Editing a minibinder against a bacterial HD domain-containing protein

The target is an HD domain-containing protein from bacteria.

Target sequence: MSGLMKGVLYMDINTQVSESTCNLALLIKAKRIAYKAHEGQTDMSGMPYIEHPLVVSYRCGSIDSKIVGMLHDVIEDTDVSYDDLRAEGFPEHIIEAVRCVTKEDGWDEESYFTRIKANPIAREVKINDLMHNLDEYRVVTPTRHLIEKRVKYRRELAFLQGYSDTL

Starting binder sequence: MSDFLKQLKKLNKEDLKDVIELLKEIREEFEKSDSDDEFIKKMDELVNKFFEKHKGLSSEVLEAFFKIIMETVISLIYK

Computed backbone of the complex, before any changes:
């Protein structure tokens, strides 16, 4: 019988405070990286692109998912690499969640959404990403292309939320 | 914000005054720090000193302090 089975791991307030400030430090760093990486980029509505990862990050419920939400487009849309994130001190579970939401060369839609659904951090981030994208498209005069994208995003959201087993 | 106010209501007058003063100090350090690393170091020092000062209080009060402080710092990050 392992020691964990005999006793509850006891965490005092000093340890809890130290872990939380470390996680907040990573969130602050993620924000700095995202601001610099997305500098000069704009979204479809003409707003600074950084507003998107800020909203996605804010809407996520844990510090881990807030960090990944802040970084979720930096690999895909900028010169930032996974090795850059490692050098900044992000732990591997954060980098893995960022990888899960990143469309890499040769990606396919079914595999992409399946791996996201299987990673709780990536899943939460992608749900908030899709929800924010749907909000943006409502304020733009809809074209046939945008209407079709909204239908696609709603299908993807239903899949991630467990309302549908297929895309 | 409802949870923030709920935590504040758990505090007596003296503890409330102490945490409000800490929050003011954290906000001031956020605004005046030249770098993220400087802010993080100062925030860590302030928070640890605060919890050391109050270490004899109940776990319910210490948890309320923790939630109040974390929500404030998170709010500053998105400011």
């Amino acid at each position: 019988m392992s020691g964990l089975m005999k006793g509850v791991l006891y965490m005092d307030i000093n340890t809890q405070v130290s872990e939380s400030t470390c996680n907040l430090a990573l969130l602050i760093k993620a924000k700095r990286i995202a601001y610099k990486a997305h500098e000069g980029q704009t979204d479809m509505s003409g707003m600074p692109y950084i507003e998107h990862p800020l909203v996605v990050s804010y809407r996520c419920g844990s510090i881990d998912s807030k960090i990944v939400g802040m970084l979720h487009d930096v690999i895909e849309d900028t010169d930032v690499s996974y090795d850059d994130l490692r050098a900044e001190g992000f732990p591997e579970h954060i980098i893995e969640a960022v990888r899960c939401v990143t469309k890499e060369d040769g990606w396919d839609e079914e595999s992409y959404f399946t791996r996201i659904k299987a990673n709780p951090i990536a899943r939460e981030v992608k749900i908030n990403d899709l929800m924010h994208n749907l909000d943006e498209y409502r304020v733009v005069t809809p074209t046939r292309h945008l209407i079709e994208k909204r239908v696609k995003y709603r299908r993807e959201l239903a899949f991630l939320q467990g309302y549908s087993d297929t895309l | 914000m409802s949870d923030f106010l709920k935590q504040l209501k758990k505090l007596n007058k003296e503890d409330l005054k102490d945490v409000i003063e800490l929050l003011k100090e954290i906000r001031e350090e956020f605004e005046k720090s030249d770098s993220d690393d400087e802010f993080i170091k100062k925030m860590d020092e302030l928070v640890n000193k605060f919890f050391e000062k109050h270490k004899g209080l109940s776990s319910e009060v210490l948890e309320a302090f923790f939630k109040i402080i974390m929500e404030t710092v998170i709010s500053l990050i998105y400011k």

Every structure and binding outcome here is a computed prediction, not a measurement.

The first design makes two edits to the starting binder: F to W at position 51 and I to M at position 77. F51 rests against target I13 and V17, while I77 touches target L27 and I28 and makes a backbone hydrogen bond to K31. Is this variant a predicted improvement for binding the target?

Result: No, it is a large step backward. M77 keeps the old contacts, but W51 now meets target G3, K6, G7 and Y10, and the binder shifts. The bulkier ring may not fit the original site, though neither edit can be blamed alone. The starting binder remains the running best.

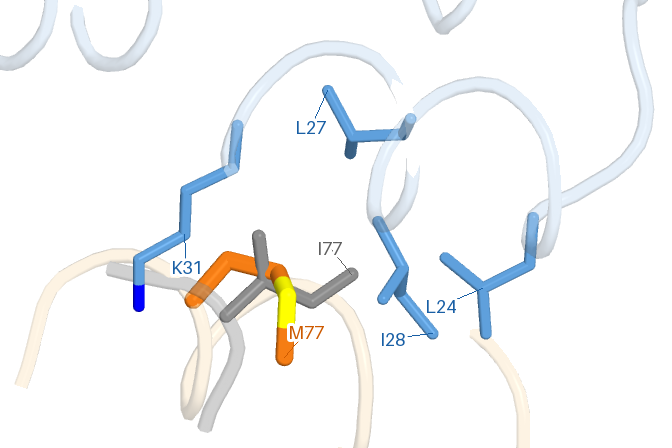
I to M at position 77, with the old side chain gray, the new one orange, and target L24, L27, I28 and K31 blue. These views use one predicted model apiece and draw its polar contacts as dashes; the description keeps to bonds found in a majority of the models.

The next design changes only I77, the neighbor of target L27, I28 and K31. How does predicted affinity change with I to A at position 77?

Result: It falls sharply. A77 reaches only target L27, and the backbone hydrogen bond to K31 passes to binder K79. Alanine is probably too small to cover this nonpolar patch.

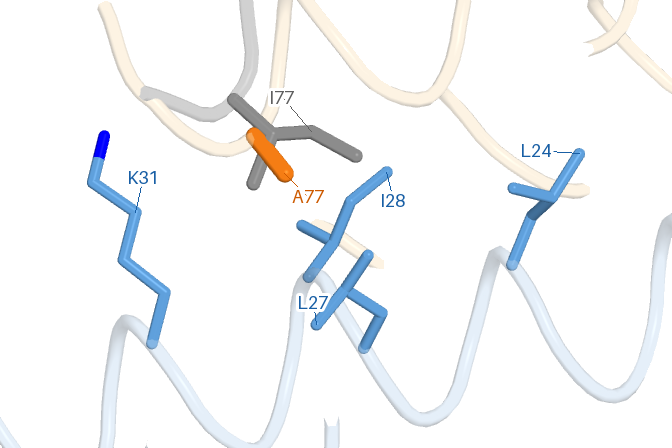
I to A at position 77, beside target L24, L27, I28 and K31.

Binder D36, in helix 3, touches target I28 and forms a salt bridge with R32. What is the verdict on D to S at position 36?

Result: Strongly detrimental to predicted binding. Serine touches both residues but cannot form the salt bridge, and binder D44 loses its hydrogen bond to target T21. A negative charge near R32 appears valuable.

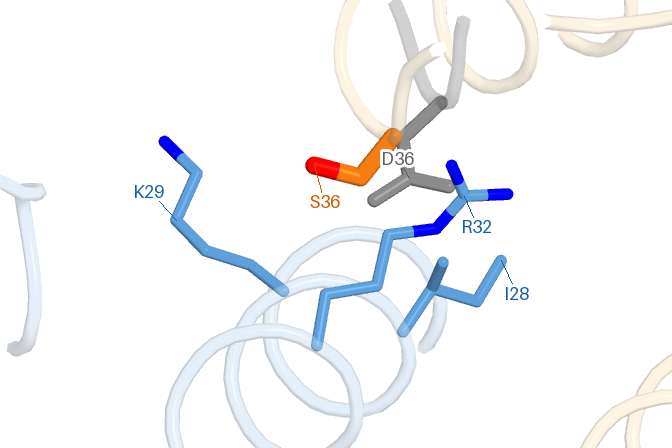
D to S at position 36, beside target I28, K29 and R32.

Binder I74, in helix 4, lies against target L24 and K66. Is I to F at position 74 worth pursuing for binding?

Result: No, it is predicted to bind worse. The ring keeps both neighbors and adds target L27 and I63, so the contacts alone do not explain the decline. Its shape may suit the space less well.

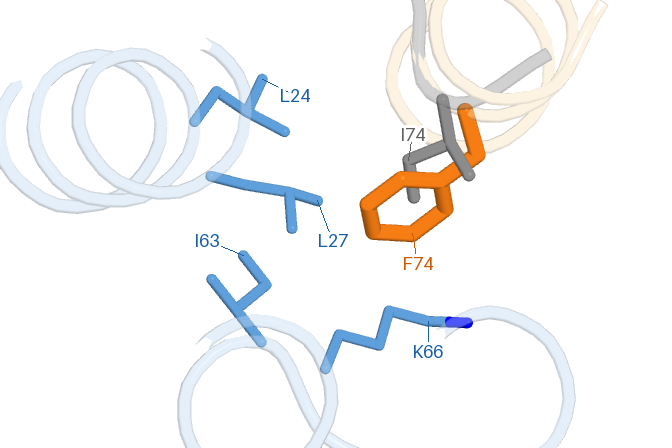
I to F at position 74, among target L24, L27, I63 and K66.

Binder D44 hydrogen-bonds to target T21. Binder Y78 sits among target L27, S57, Y58, K66 and M70, hydrogen-bonding to S57. Is a design with D to K at position 44 and Y to F at position 78 an improvement over the running best?

Result: Yes, a predicted improvement, and both edits carry forward. K44 lies along target T21 and C22, while F78 meets target L54, S57, Y58 and M70. The old hydrogen bonds seem dispensable, but the gain cannot be assigned to either edit.

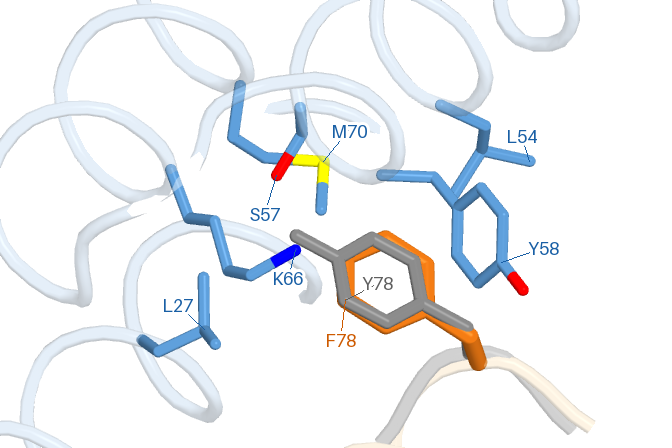
Y to F at position 78, among target L27, L54, S57, Y58, K66 and M70.

Back at binder I74, beside target L24 and K66, how does predicted affinity respond to I to S at position 74?

Result: It falls steeply. Serine only grazes target L24, I63 and K66. With phenylalanine also faring worse, this site seems to prefer a medium-sized aliphatic side chain.

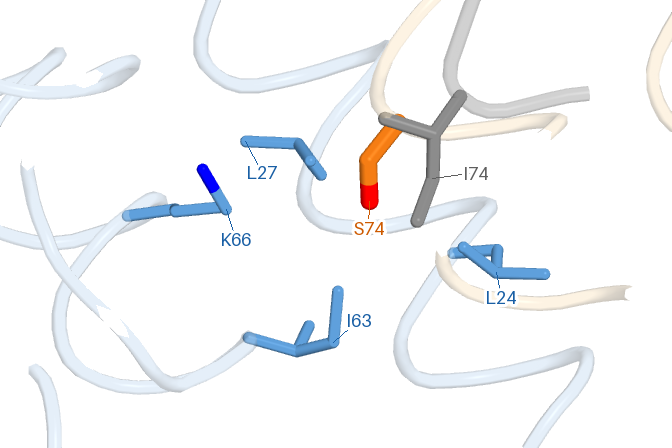
I to S at position 74, among target L24, L27, I63 and K66.

Binder K44 contacts target T21 and C22. What is the verdict on K to A at position 44?

Result: Detrimental in the prediction. A44 retains only target T21, and binder M43 loses its own contact with that residue. Lysine's reach or charge probably contributes here.

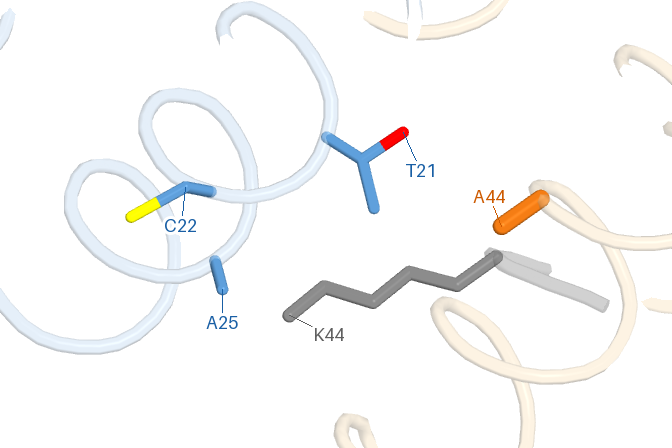
K to A at position 44, beside target T21, C22 and A25.

Binder F66, in helix 4, rests on target Q16, V17 and S20. Is F to W at position 66 worth pursuing?

Result: No, modeled binding is weaker. W66 keeps target V17 and S20 but loses Q16, suggesting that the larger ring sits less comfortably against this helix.

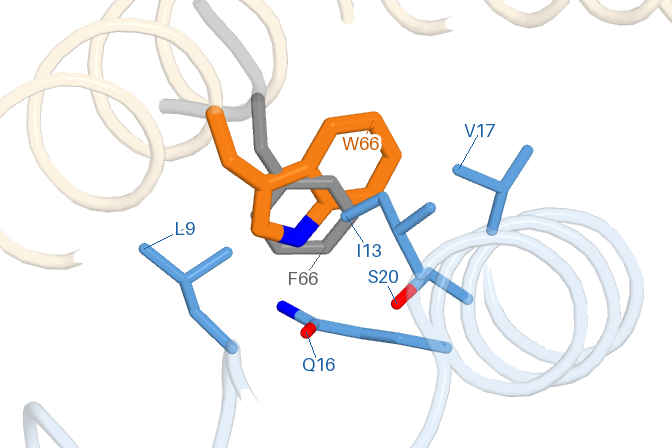
F to W at position 66, near target L9, I13, Q16, V17 and S20.

K79, the binder's last residue, only brushes target K31. Does K to E at position 79 improve on the running best?

Result: No, predicted binding is on par, and K79 stays. Glutamate makes equally marginal contact with target K31, which may be why reversing the charge matters so little.

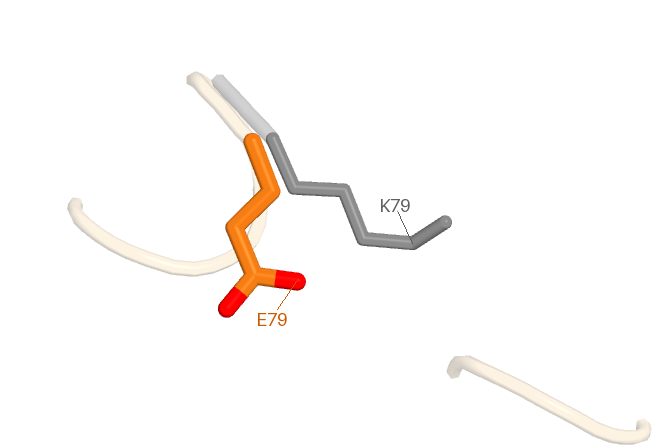
K to E at position 79, with no target residue close enough to draw.

Binder M70, in helix 4, leans on target L24. What happens to predicted affinity with M to E at position 70?

Result: It rises, and E70 joins the running best. Glutamate hydrogen-bonds to target S20 while touching L24 and I63. Elsewhere, binder D37 gains a salt bridge with target R32, and binder I74 loses contact with L24. A likely advantage is that glutamate offers both a carbon stem for the nonpolar neighbors and an acceptor for the serine hydroxyl.

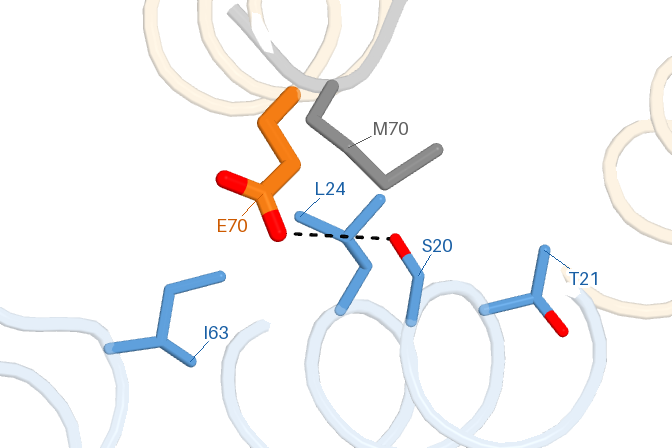
M to E at position 70, among target S20, T21, L24 and I63.

Binder I40, in helix 3, touches target A25 and I28. What is the verdict on I to T at position 40?

Result: Neutral for predicted binding, so I40 stays. Threonine keeps target A25 but not I28, and the bridge from binder D37 to target R32 disappears. Neither lost contact seems essential.

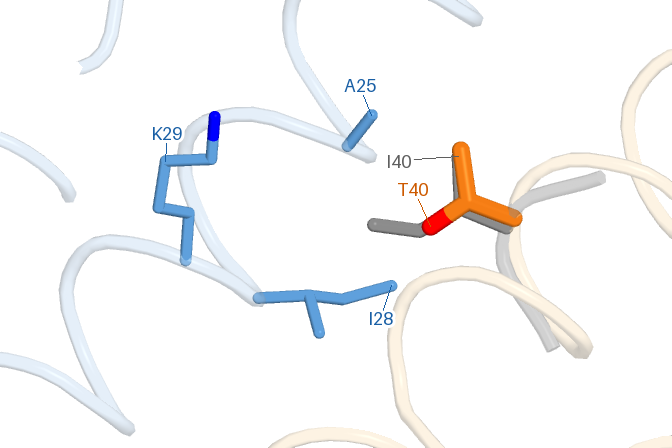
I to T at position 40, beside target A25, I28 and K29.

Binder I77 still covers target L27 and I28, with a backbone hydrogen bond to K31. Is I to V at position 77 worth pursuing?

Result: Not for binding, which is predicted to be about the same, so I77 stays. Valine gives up target I28 but keeps L27 and the hydrogen bond. Unlike alanine, it may have enough bulk to hold the helix end in place.

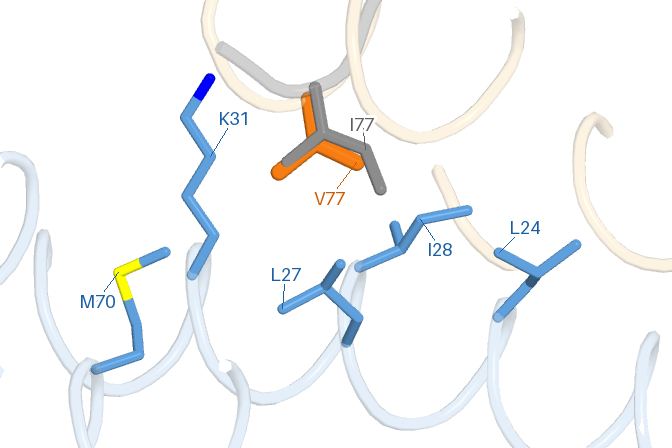
I to V at position 77, near target L24, L27, I28, K31 and M70.

Binder E70 hydrogen-bonds to target S20 and touches L24 and I63. Is E to L at position 70 an improvement over the running best?

Result: No, it is a predicted step backward. Leucine keeps the nonpolar contacts but cannot hydrogen-bond to S20. The salt bridge to target R32 also moves from binder D37 to D36, and binder F66 loses target I13. Both methionine and leucine trail glutamate, which supports a role for its polar tip.

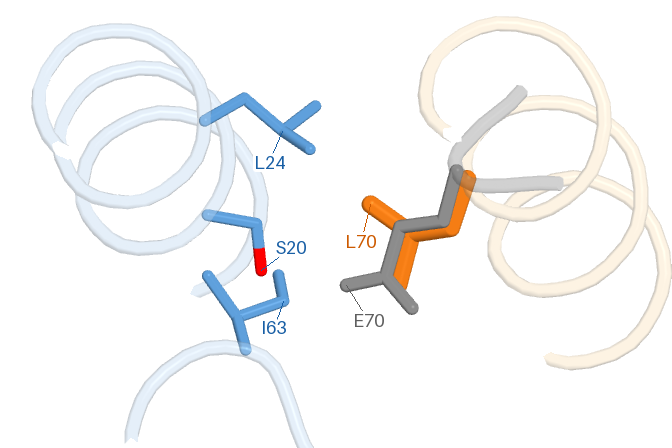
E to L at position 70, beside target S20, L24 and I63.

In the running best, binder K44 contacts target T21. How does predicted affinity change with K to L at position 44?

Result: It drops a long way. Leucine still touches T21, but binder M43 loses that contact, and binder F51 and F66 both lose target I13. As with alanine, a nonpolar replacement seems to disturb how the neighboring residues settle.

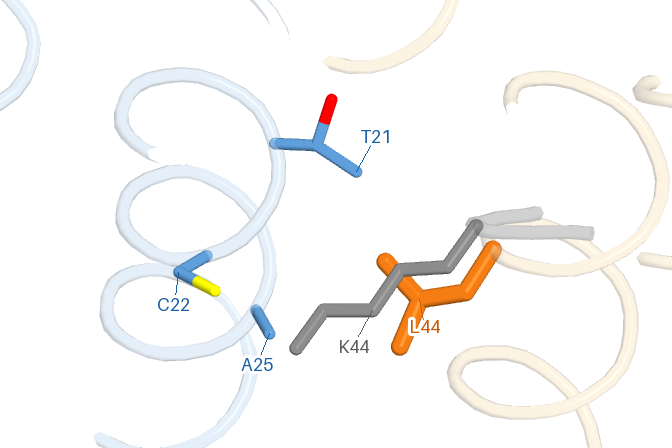
K to L at position 44, beside target T21, C22 and A25.

Binder F66 now lies against target I13, Q16, V17 and S20. What is the verdict on F to L at position 66?

Result: Beneficial for predicted binding, and L66 is kept. Leucine gives up target I13 but holds the rest, while binder E63 gains a hydrogen bond to target Q16. Binder E70 settles against target S20 and leaves L24. Given tryptophan's result, less bulk here probably lets the helices fit together better.

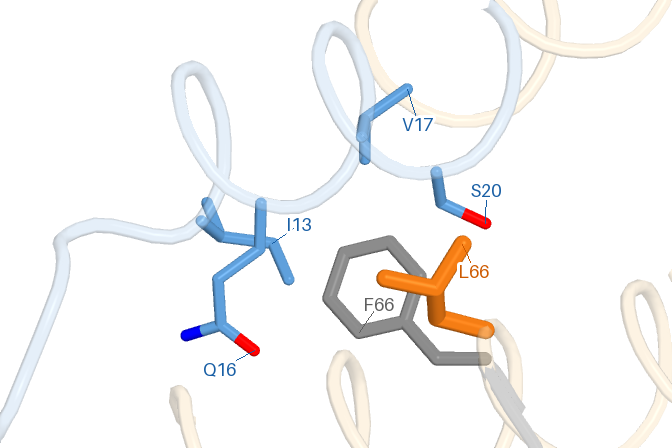
F to L at position 66, beside target I13, Q16, V17 and S20.

Binder L62, in helix 4, touches target I13. Is L to K at position 62 worth pursuing?

Result: Not for binding, since predicted affinity holds steady, and L62 stays. Lysine also touches target I13, although binder F51 loses that contact. Lysine's carbon chain may stand in for leucine.

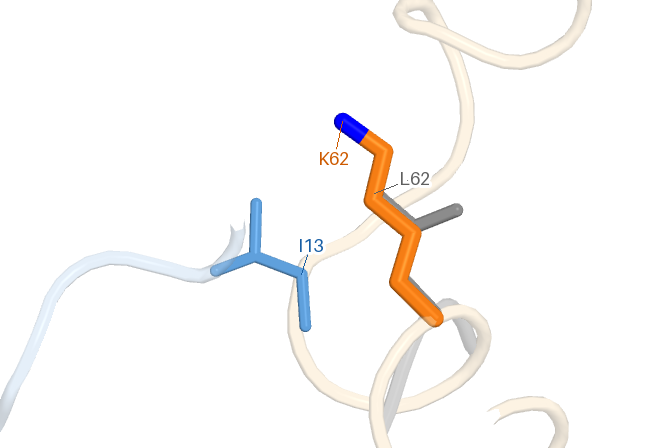
L to K at position 62, beside target I13.

The best design overall carries D to K at position 44, F to L at position 66, M to E at position 70 and Y to F at position 78. It is predicted to bind far better than the starting binder, and its interface is modeled with confidence.

Final sequence: MSDFLKQLKKLNKEDLKDVIELLKEIREEFEKSDSDDEFIKKMKELVNKFFEKHKGLSSEVLEAFLKIIEETVISLIFK

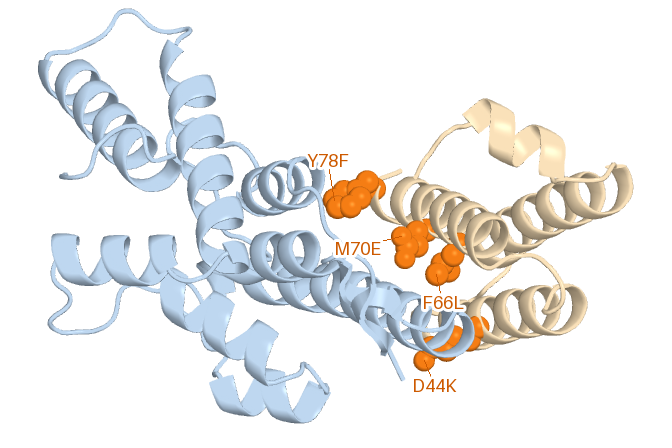
The final complex, with the target pale blue, the binder pale orange and the side chains that differ from the start as orange spheres.

The predictions favor a binder whose helices 3 and 4 cover the target's nonpolar stretch from I13 to I28 with side chains of well-matched size. On the binder, that means leucine over an aromatic ring at 66, isoleucine at 74, and isoleucine or valine at 77. Phenylalanine at 78, facing target S57, Y58 and M70, belongs to the favored design but is never tested alone.

Around that core, they favor aspartate at binder position 36 near target R32, lysine at 44 beside target T21, and glutamate at 70 to hydrogen-bond with target S20. Binder positions 40, 62 and 79 tolerate the edits tried. The predictions argue against serine at 36, alanine or leucine at 44, tryptophan at 66, nonpolar residues at 70, serine or phenylalanine at 74, alanine at 77, and the pairing of tryptophan at 51 with methionine at 77.